Biochemist: The target is a nuclear transport factor 2 family protein from Gammaproteobacteria: MSKELELAKYYFDLSNTSDFTAIATLFDEKSTFCTRNLDYFIGVKNIMSMQKAHHGSYQKLHWEVTTVEEVKSGVIRFEFDFSGLNKVNELIQFSGIEYVVIRDGIIRHIDIRSA

The starting binder is a nanobody: EVQLQASGGGLVQAGGSLRLSCAASGRTRRVNIMAWFRQAPGKEREFVTAISRSGGITSYTDSVKGRFTISRDNAKNTVYLEMNSLKPEDTAVYYCATDDRATVRIGEYYKEPDYWGQGTQVTVSS

Predicted structure:
Amino acid sequence: MSKELELAKYYFDLSNTSDFTAIATLFDEKSTFCTRNLDYFIGVKNIMSMQKAHHGSYQKLHWEVTTVEEVKSGVIRFEFDFSGLNKVNELIQFSGIEYVVIRDGIIRHIDIRSA
Amino acid sequence: EVQLQASGGGLVQAGGSLRLSCAASGRTRRVNIMAWFRQAPGKEREFVTAISRSGGITSYTDSVKGRFTISRDNAKNTVYLEMNSLKPEDTAVYYCATDDRATVRIGEYYKEPDYWGQGTQVTVSS
């Protein structure tokens, strides 16, 4: 297992525990993040603000990884099911595809699409 | 199309237990989110509980929290509702339901899922 694949899996584990301190160490000021709603964020500060807001809208959430593959060196493709219980007790679910691009131990870009 | 078959209803005394099953079949390879609703005589159908596709996240209406447990066996495409400490006010026809839209939202304020089973009668006597 490549170091890049390990790092990408670690990012999903951290997301599932909402460990924002650890998540922030994986990005830098040049990192980018495109959500499935086509919202685009540049830099670790903006990415972490978005992550905190997203996780904070749920009582519980979970990304269940169904497929993971390093499709090119440092480019990891995940398929996942997202489930969340929001603050009004609605169960929210969607399936997605996420690319995690890693260079030099840093996540350069995350790109998420609905499946 | 998805076909849902609910079973396991019956007559039980207050404080008793029942286990409902909902088996899914049809053209879909995997049943997505699964939910139970119920309708008592003279009342509108109401949300009871839902479970995510993986089974890891559940939602319950307040009146059943701590007494009802939803679970699923994806290998059998079946969802279960374990009902304990039953009360006369739990008397209703219980319906299982599912939805196959790309993003699914189910809870107390959600209108109607796309697919419904025929329901099974639960009667709780005093």

Where does it sit?

Structural biologist: Mostly on the target's beta strands. Numbering each chain sequentially, CDR3 residues V104 and I106 pair backbone to backbone with target Q93 and L91. In CDR2, I57 lies on a patch including target L85 and L91, while R53 forms a salt bridge with target D81. All structures and binding effects here are computed, and only experiments could confirm them.

Biochemist: What does the first trial, T103I with E108P, do?

Structural biologist: It is expected to enhance affinity, and becomes the working design. I103 keeps threonine's contact with target F94 and adds R36, while P108 meets target N89 where glutamate had no steady partner. Extra nonpolar surface or a stiffer CDR3 could be responsible.

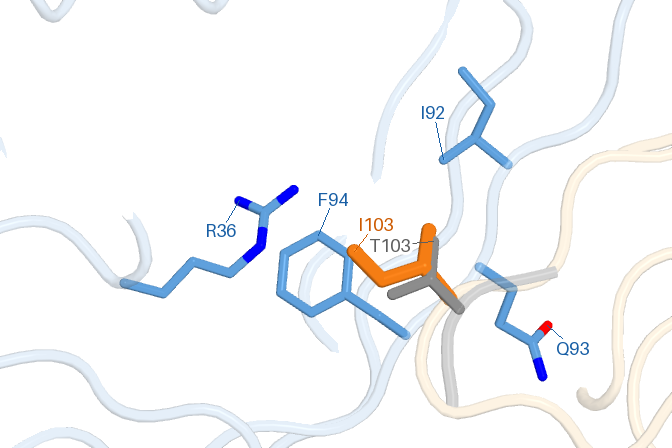
T103I beside target R36 and F94, with the old side chain gray, the new orange and target residues blue. In every panel, a dashed line is a polar contact in that particular model; the description keeps to bonds found in a majority of the models.

Biochemist: And I33V, I103L and G107T?

Structural biologist: The predicted effect is strongly negative, and the binder cannot be placed reliably. I33 in CDR1 normally rests on target L91, I92 and Q93, so shortening it may hurt, though the CDR3 changes could too.

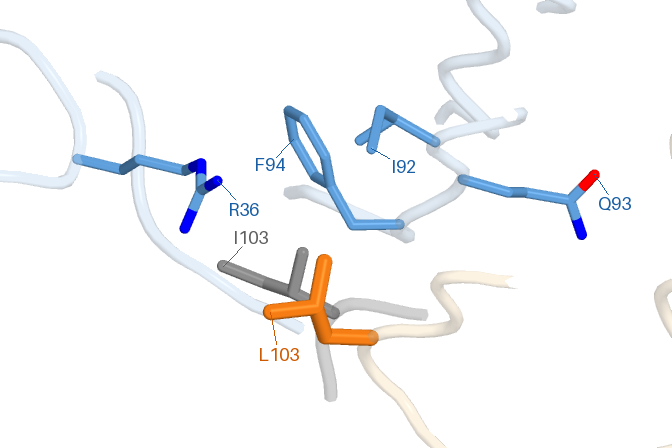
I103L near target R36 and F94.

Biochemist: What about V104P with R105K?

Structural biologist: Far inferior by the score, with no trustworthy pose. Proline lacks an amide hydrogen and restricts the backbone, which probably disrupts V104's pairing with target Q93.

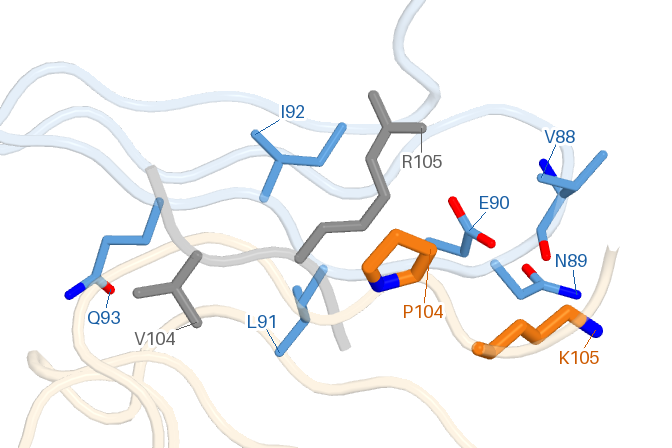
V104P and R105K, overlaid on the earlier pose, along target V88 to Q93.

Biochemist: How do I57V and P108G fare?

Structural biologist: They are expected to reduce affinity greatly. The shorter valine touches target G84 and L85 but leaves K60 and L61. Glycine gives up proline's contact with target N89 and may loosen CDR3.

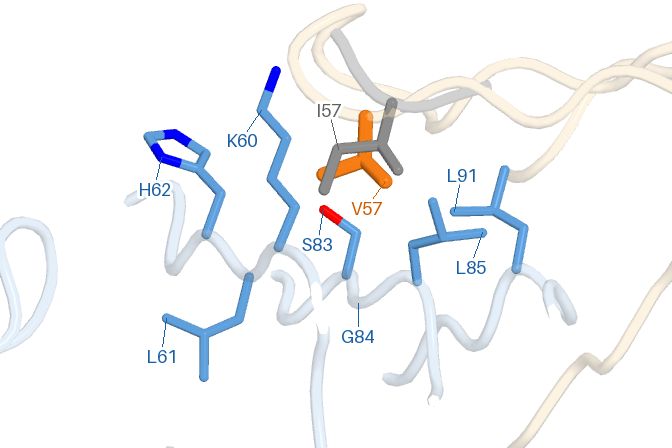
I57V among target K60, L61, L85 and L91.

Biochemist: What of N32K, G56A and R105I?

Structural biologist: The trio is superior by the score and carries forward. K32 lies against target Q93 instead of hydrogen bonding, and A56 reaches target H62. I105 still covers target E90 and I92 without arginine's salt bridge to E90, so that charge appears dispensable.

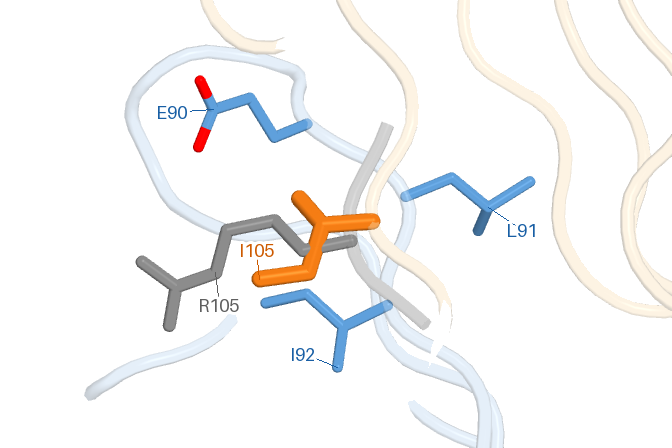
R105I beside target E90 and I92.

Biochemist: Then K32N with Y109D?

Structural biologist: A large drop in affinity is expected. The binder shifts, N32 only grazes target Q93, and D109 loses tyrosine's contacts with target V88 and E90. That glutamate may repel the new aspartate.

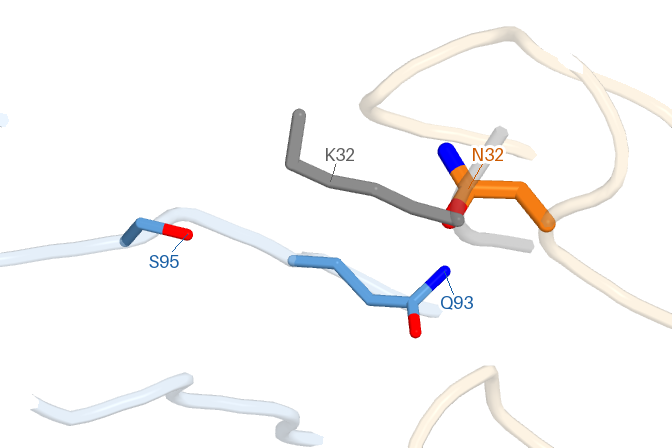
K32N near target Q93 and S95.

Biochemist: And R53H with I105P?

Structural biologist: The predicted effect is sharply negative. H53 loses the salt bridge to target D81, and P105 leaves target E90 and I92. Neighboring V104 also loses its backbone bond to target Q93, suggesting that proline distorts the paired segment.

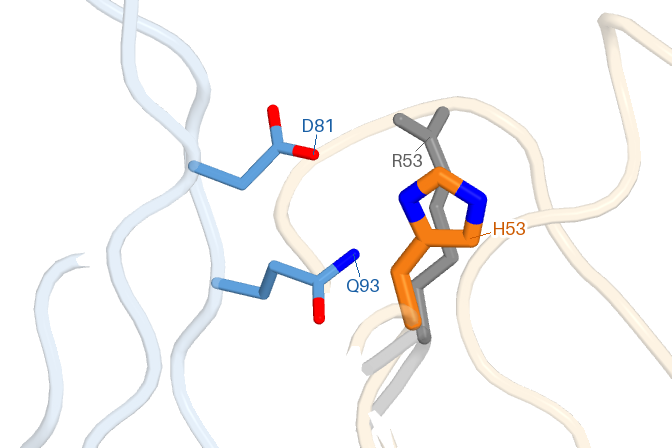
R53H with target D81 and Q93.

Biochemist: What happens with A56E, V104L and I106R?

Structural biologist: They are much inferior by the score, and no dependable complex emerges. Binder positions 104 and 106 pair with target Q93 and L91, and 56 meets target H62. Larger side chains may not fit, but the culprit is unclear.

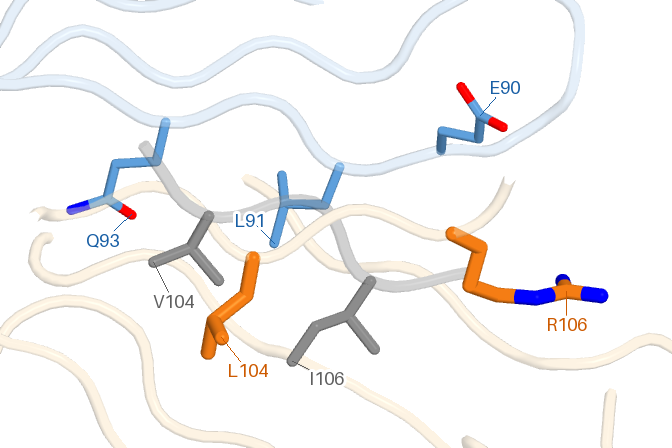
V104L and I106R by target E90, L91 and Q93.

Biochemist: How about I57V, A102E and Y109N?

Structural biologist: The predicted effect is about neutral, so the working design stays. V57 loses target K60, L61 and H62, N109 merely brushes target E90, and E102 finds no firm partner. A new backbone hydrogen bond from A56 to target K60 might compensate, but the contacts don't fully explain the tie.

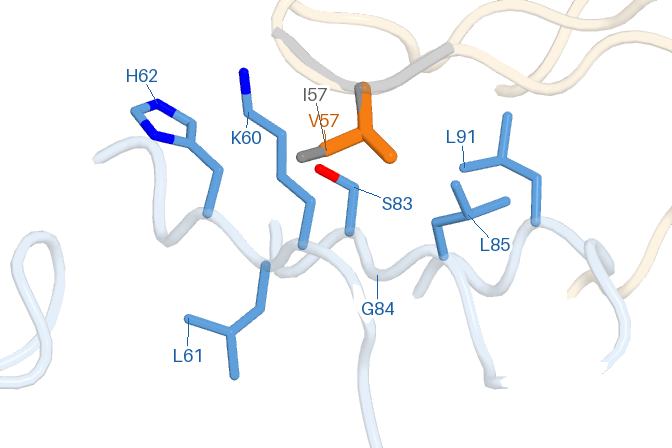
I57V facing target K60, H62 and L85.

Biochemist: And S52Y, A56L and G107L?

Structural biologist: These are expected to reduce affinity severely, and the pose is uncertain. Each puts bulk in place of a small residue, near target S83, H62 and N89 respectively, so crowding is plausible.

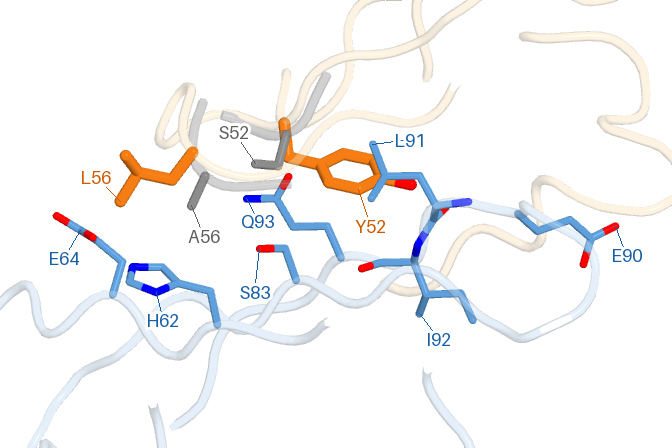
S52Y and A56L, superposed on the earlier pose, near target H62, S83 and L91.

Biochemist: What does K32Q with I57V give?

Structural biologist: A design inferior by the score. Q32 hydrogen bonds to target Q93, but V57 again withdraws from target K60, L61 and H62, and I33 loses target I92. The lost packing may outweigh the polar gains.

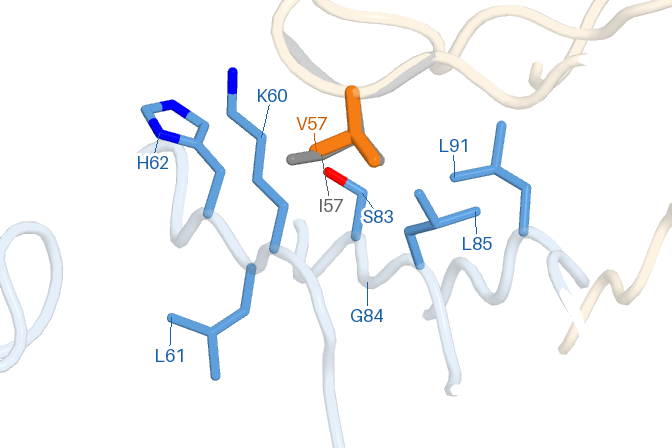
I57V against target L61, H62 and L91.

Biochemist: What about I105S, P108T and Y109F?

Structural biologist: Their predicted effect is heavily negative. All three positions lose their packing along target V88, N89, E90 and I92. The binder moves, and R53's salt bridge to target D81 breaks, so this CDR3 stretch may help orient the whole nanobody.

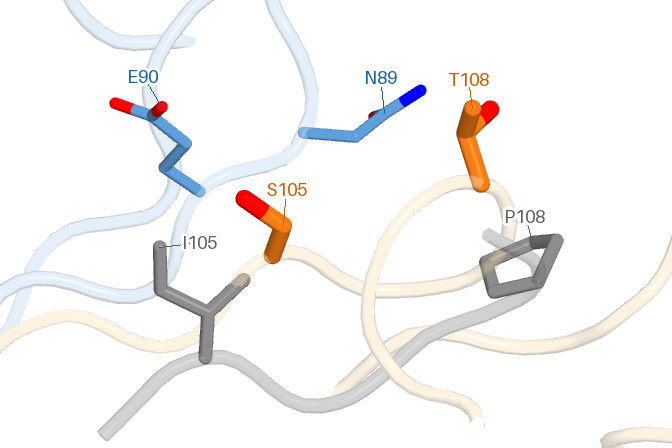
I105S and P108T near target N89 and E90, with the old binder overlaid on the new pose.

Biochemist: And the reversions A56G and P108E?

Structural biologist: Far inferior by the score. G56 trades packing against target H62 for a backbone hydrogen bond to K60. E108 loses proline's contacts with target N89 and E90, perhaps through flexibility or charge repulsion.

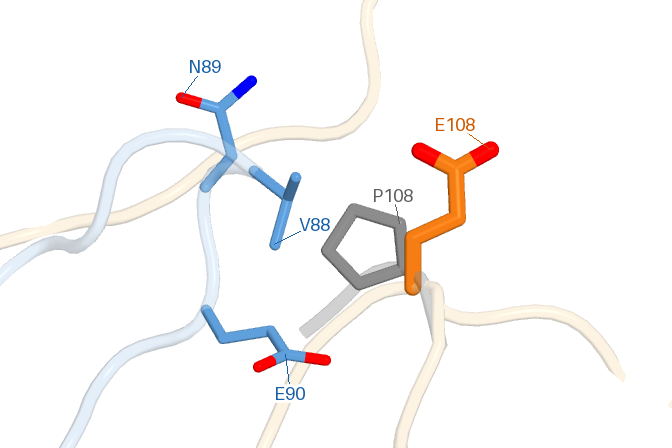
P108E beside target V88, N89 and E90.

Biochemist: How do T58L, S59P and I105Y do?

Structural biologist: They are expected to reduce affinity markedly, leaving no credible pose. Proline removes the S59 hydroxyl, probably costing the hydrogen bond to target N89's backbone, and tyrosine may be too large against target E90 and I92.

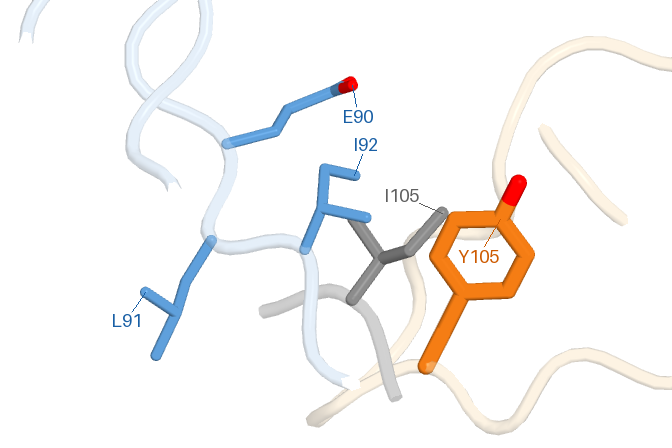
I105Y near target E90 and I92.

Biochemist: And A50I with I57S?

Structural biologist: The predicted effect is strongly negative, with the binder's placement unresolved. Both original residues touch target L91. I50 might crowd it, while small, polar S57 probably cannot cover isoleucine's patch.

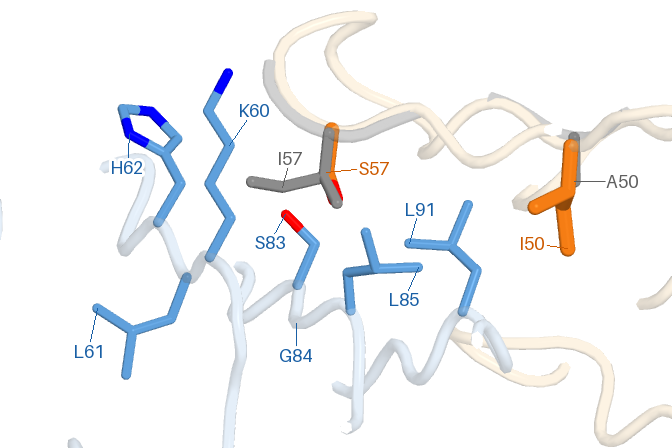
A50I and I57S, laid onto the earlier pose, near target L85 and L91.

Biochemist: What comes of A102D with Y110A?

Structural biologist: The predicted effect is positive, and both substitutions join the working design. Where A102 only skimmed the surface, D102 forms a salt bridge with target R36. A110 makes a backbone hydrogen bond to target E90, which tyrosine hardly reached. Either gain could offset P108's lost contact with target N89.

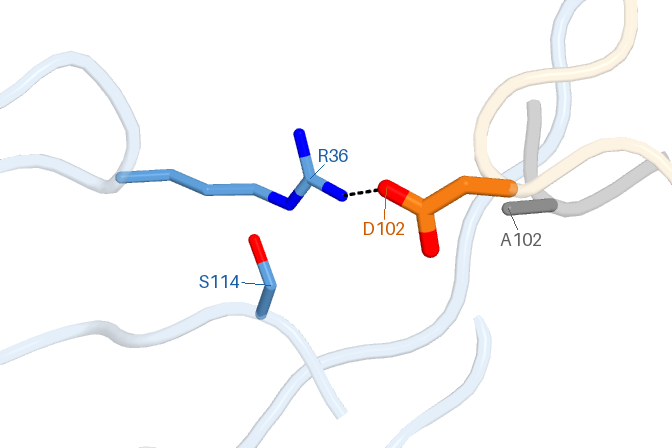
A102D with target R36 and S114.

Biochemist: What about S52Q and Y109V?

Structural biologist: Much inferior by the score. Q52 gains a hydrogen bond to target S83, but its CDR2 neighbors lose target H62 and E64, as though pushed away. V109 also gives up tyrosine's hold on target V88 and E90.

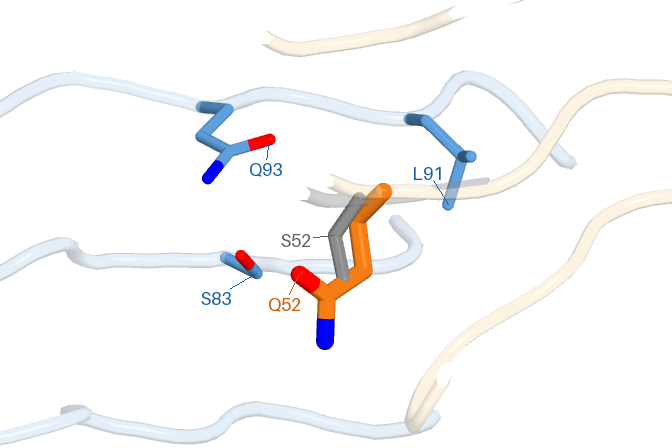
S52Q among target S83, L91 and Q93.

Biochemist: And I51L, S52Y and I105M?

Structural biologist: They are expected to reduce affinity substantially. L51 and M105 keep their predecessors' contacts, and Y52 hydrogen bonds to target D81. However, R53 loses its backbone bond to target Q93 and S54 leaves target E64, suggesting the ring displaces CDR2.

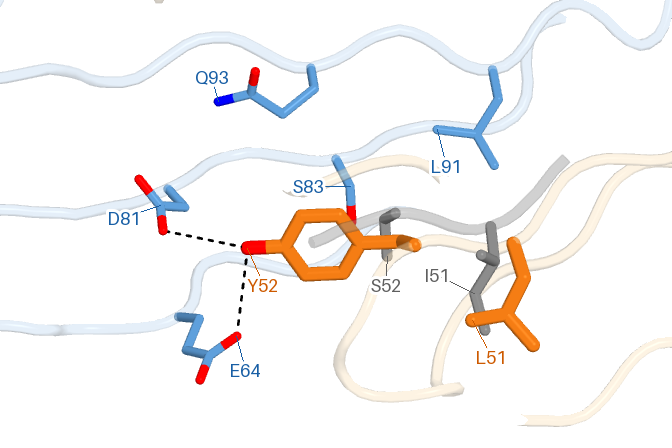
I51L and S52Y near target D81, S83 and Q93.

Biochemist: Which design is best overall?

Structural biologist: The one carrying N32K, G56A, A102D, T103I, R105I, E108P and Y110A, far superior to the start by the score and with a confidently predicted interface: EVQLQASGGGLVQAGGSLRLSCAASGRTRRVKIMAWFRQAPGKEREFVTAISRSGAITSYTDSVKGRFTISRDNAKNTVYLEMNSLKPEDTAVYYCATDDRDIVIIGPYAKEPDYWGQGTQVTVSS

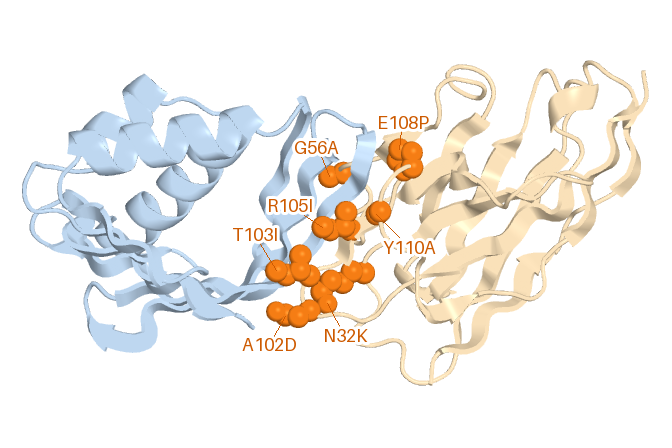
The final complex, with the target pale blue, the binder pale orange and side chains differing from the start as orange spheres.

Biochemist: So what does this target want from a binder?

Structural biologist: The predictions favor backbone pairing from V104 and I106 to target Q93 and L91, surrounded by nonpolar packing. That means isoleucines at binder positions 33, 57, 103 and 105, and alanine at 56 against target H62. They favor opposite charges facing target D81 and R36, supplied by R53 and D102. Along target V88 to E90, they favor serine at binder position 59, proline at 108, tyrosine at 109 and a backbone hydrogen bond from A110.

They disfavor proline within the paired segment, bulk at binder positions 52 and 107, anything large at 56, and acids at 108 or 109 near target E90. Shortening I57 never comes with a predicted gain. Since every trial combines substitutions, each preference at a single position remains an inference.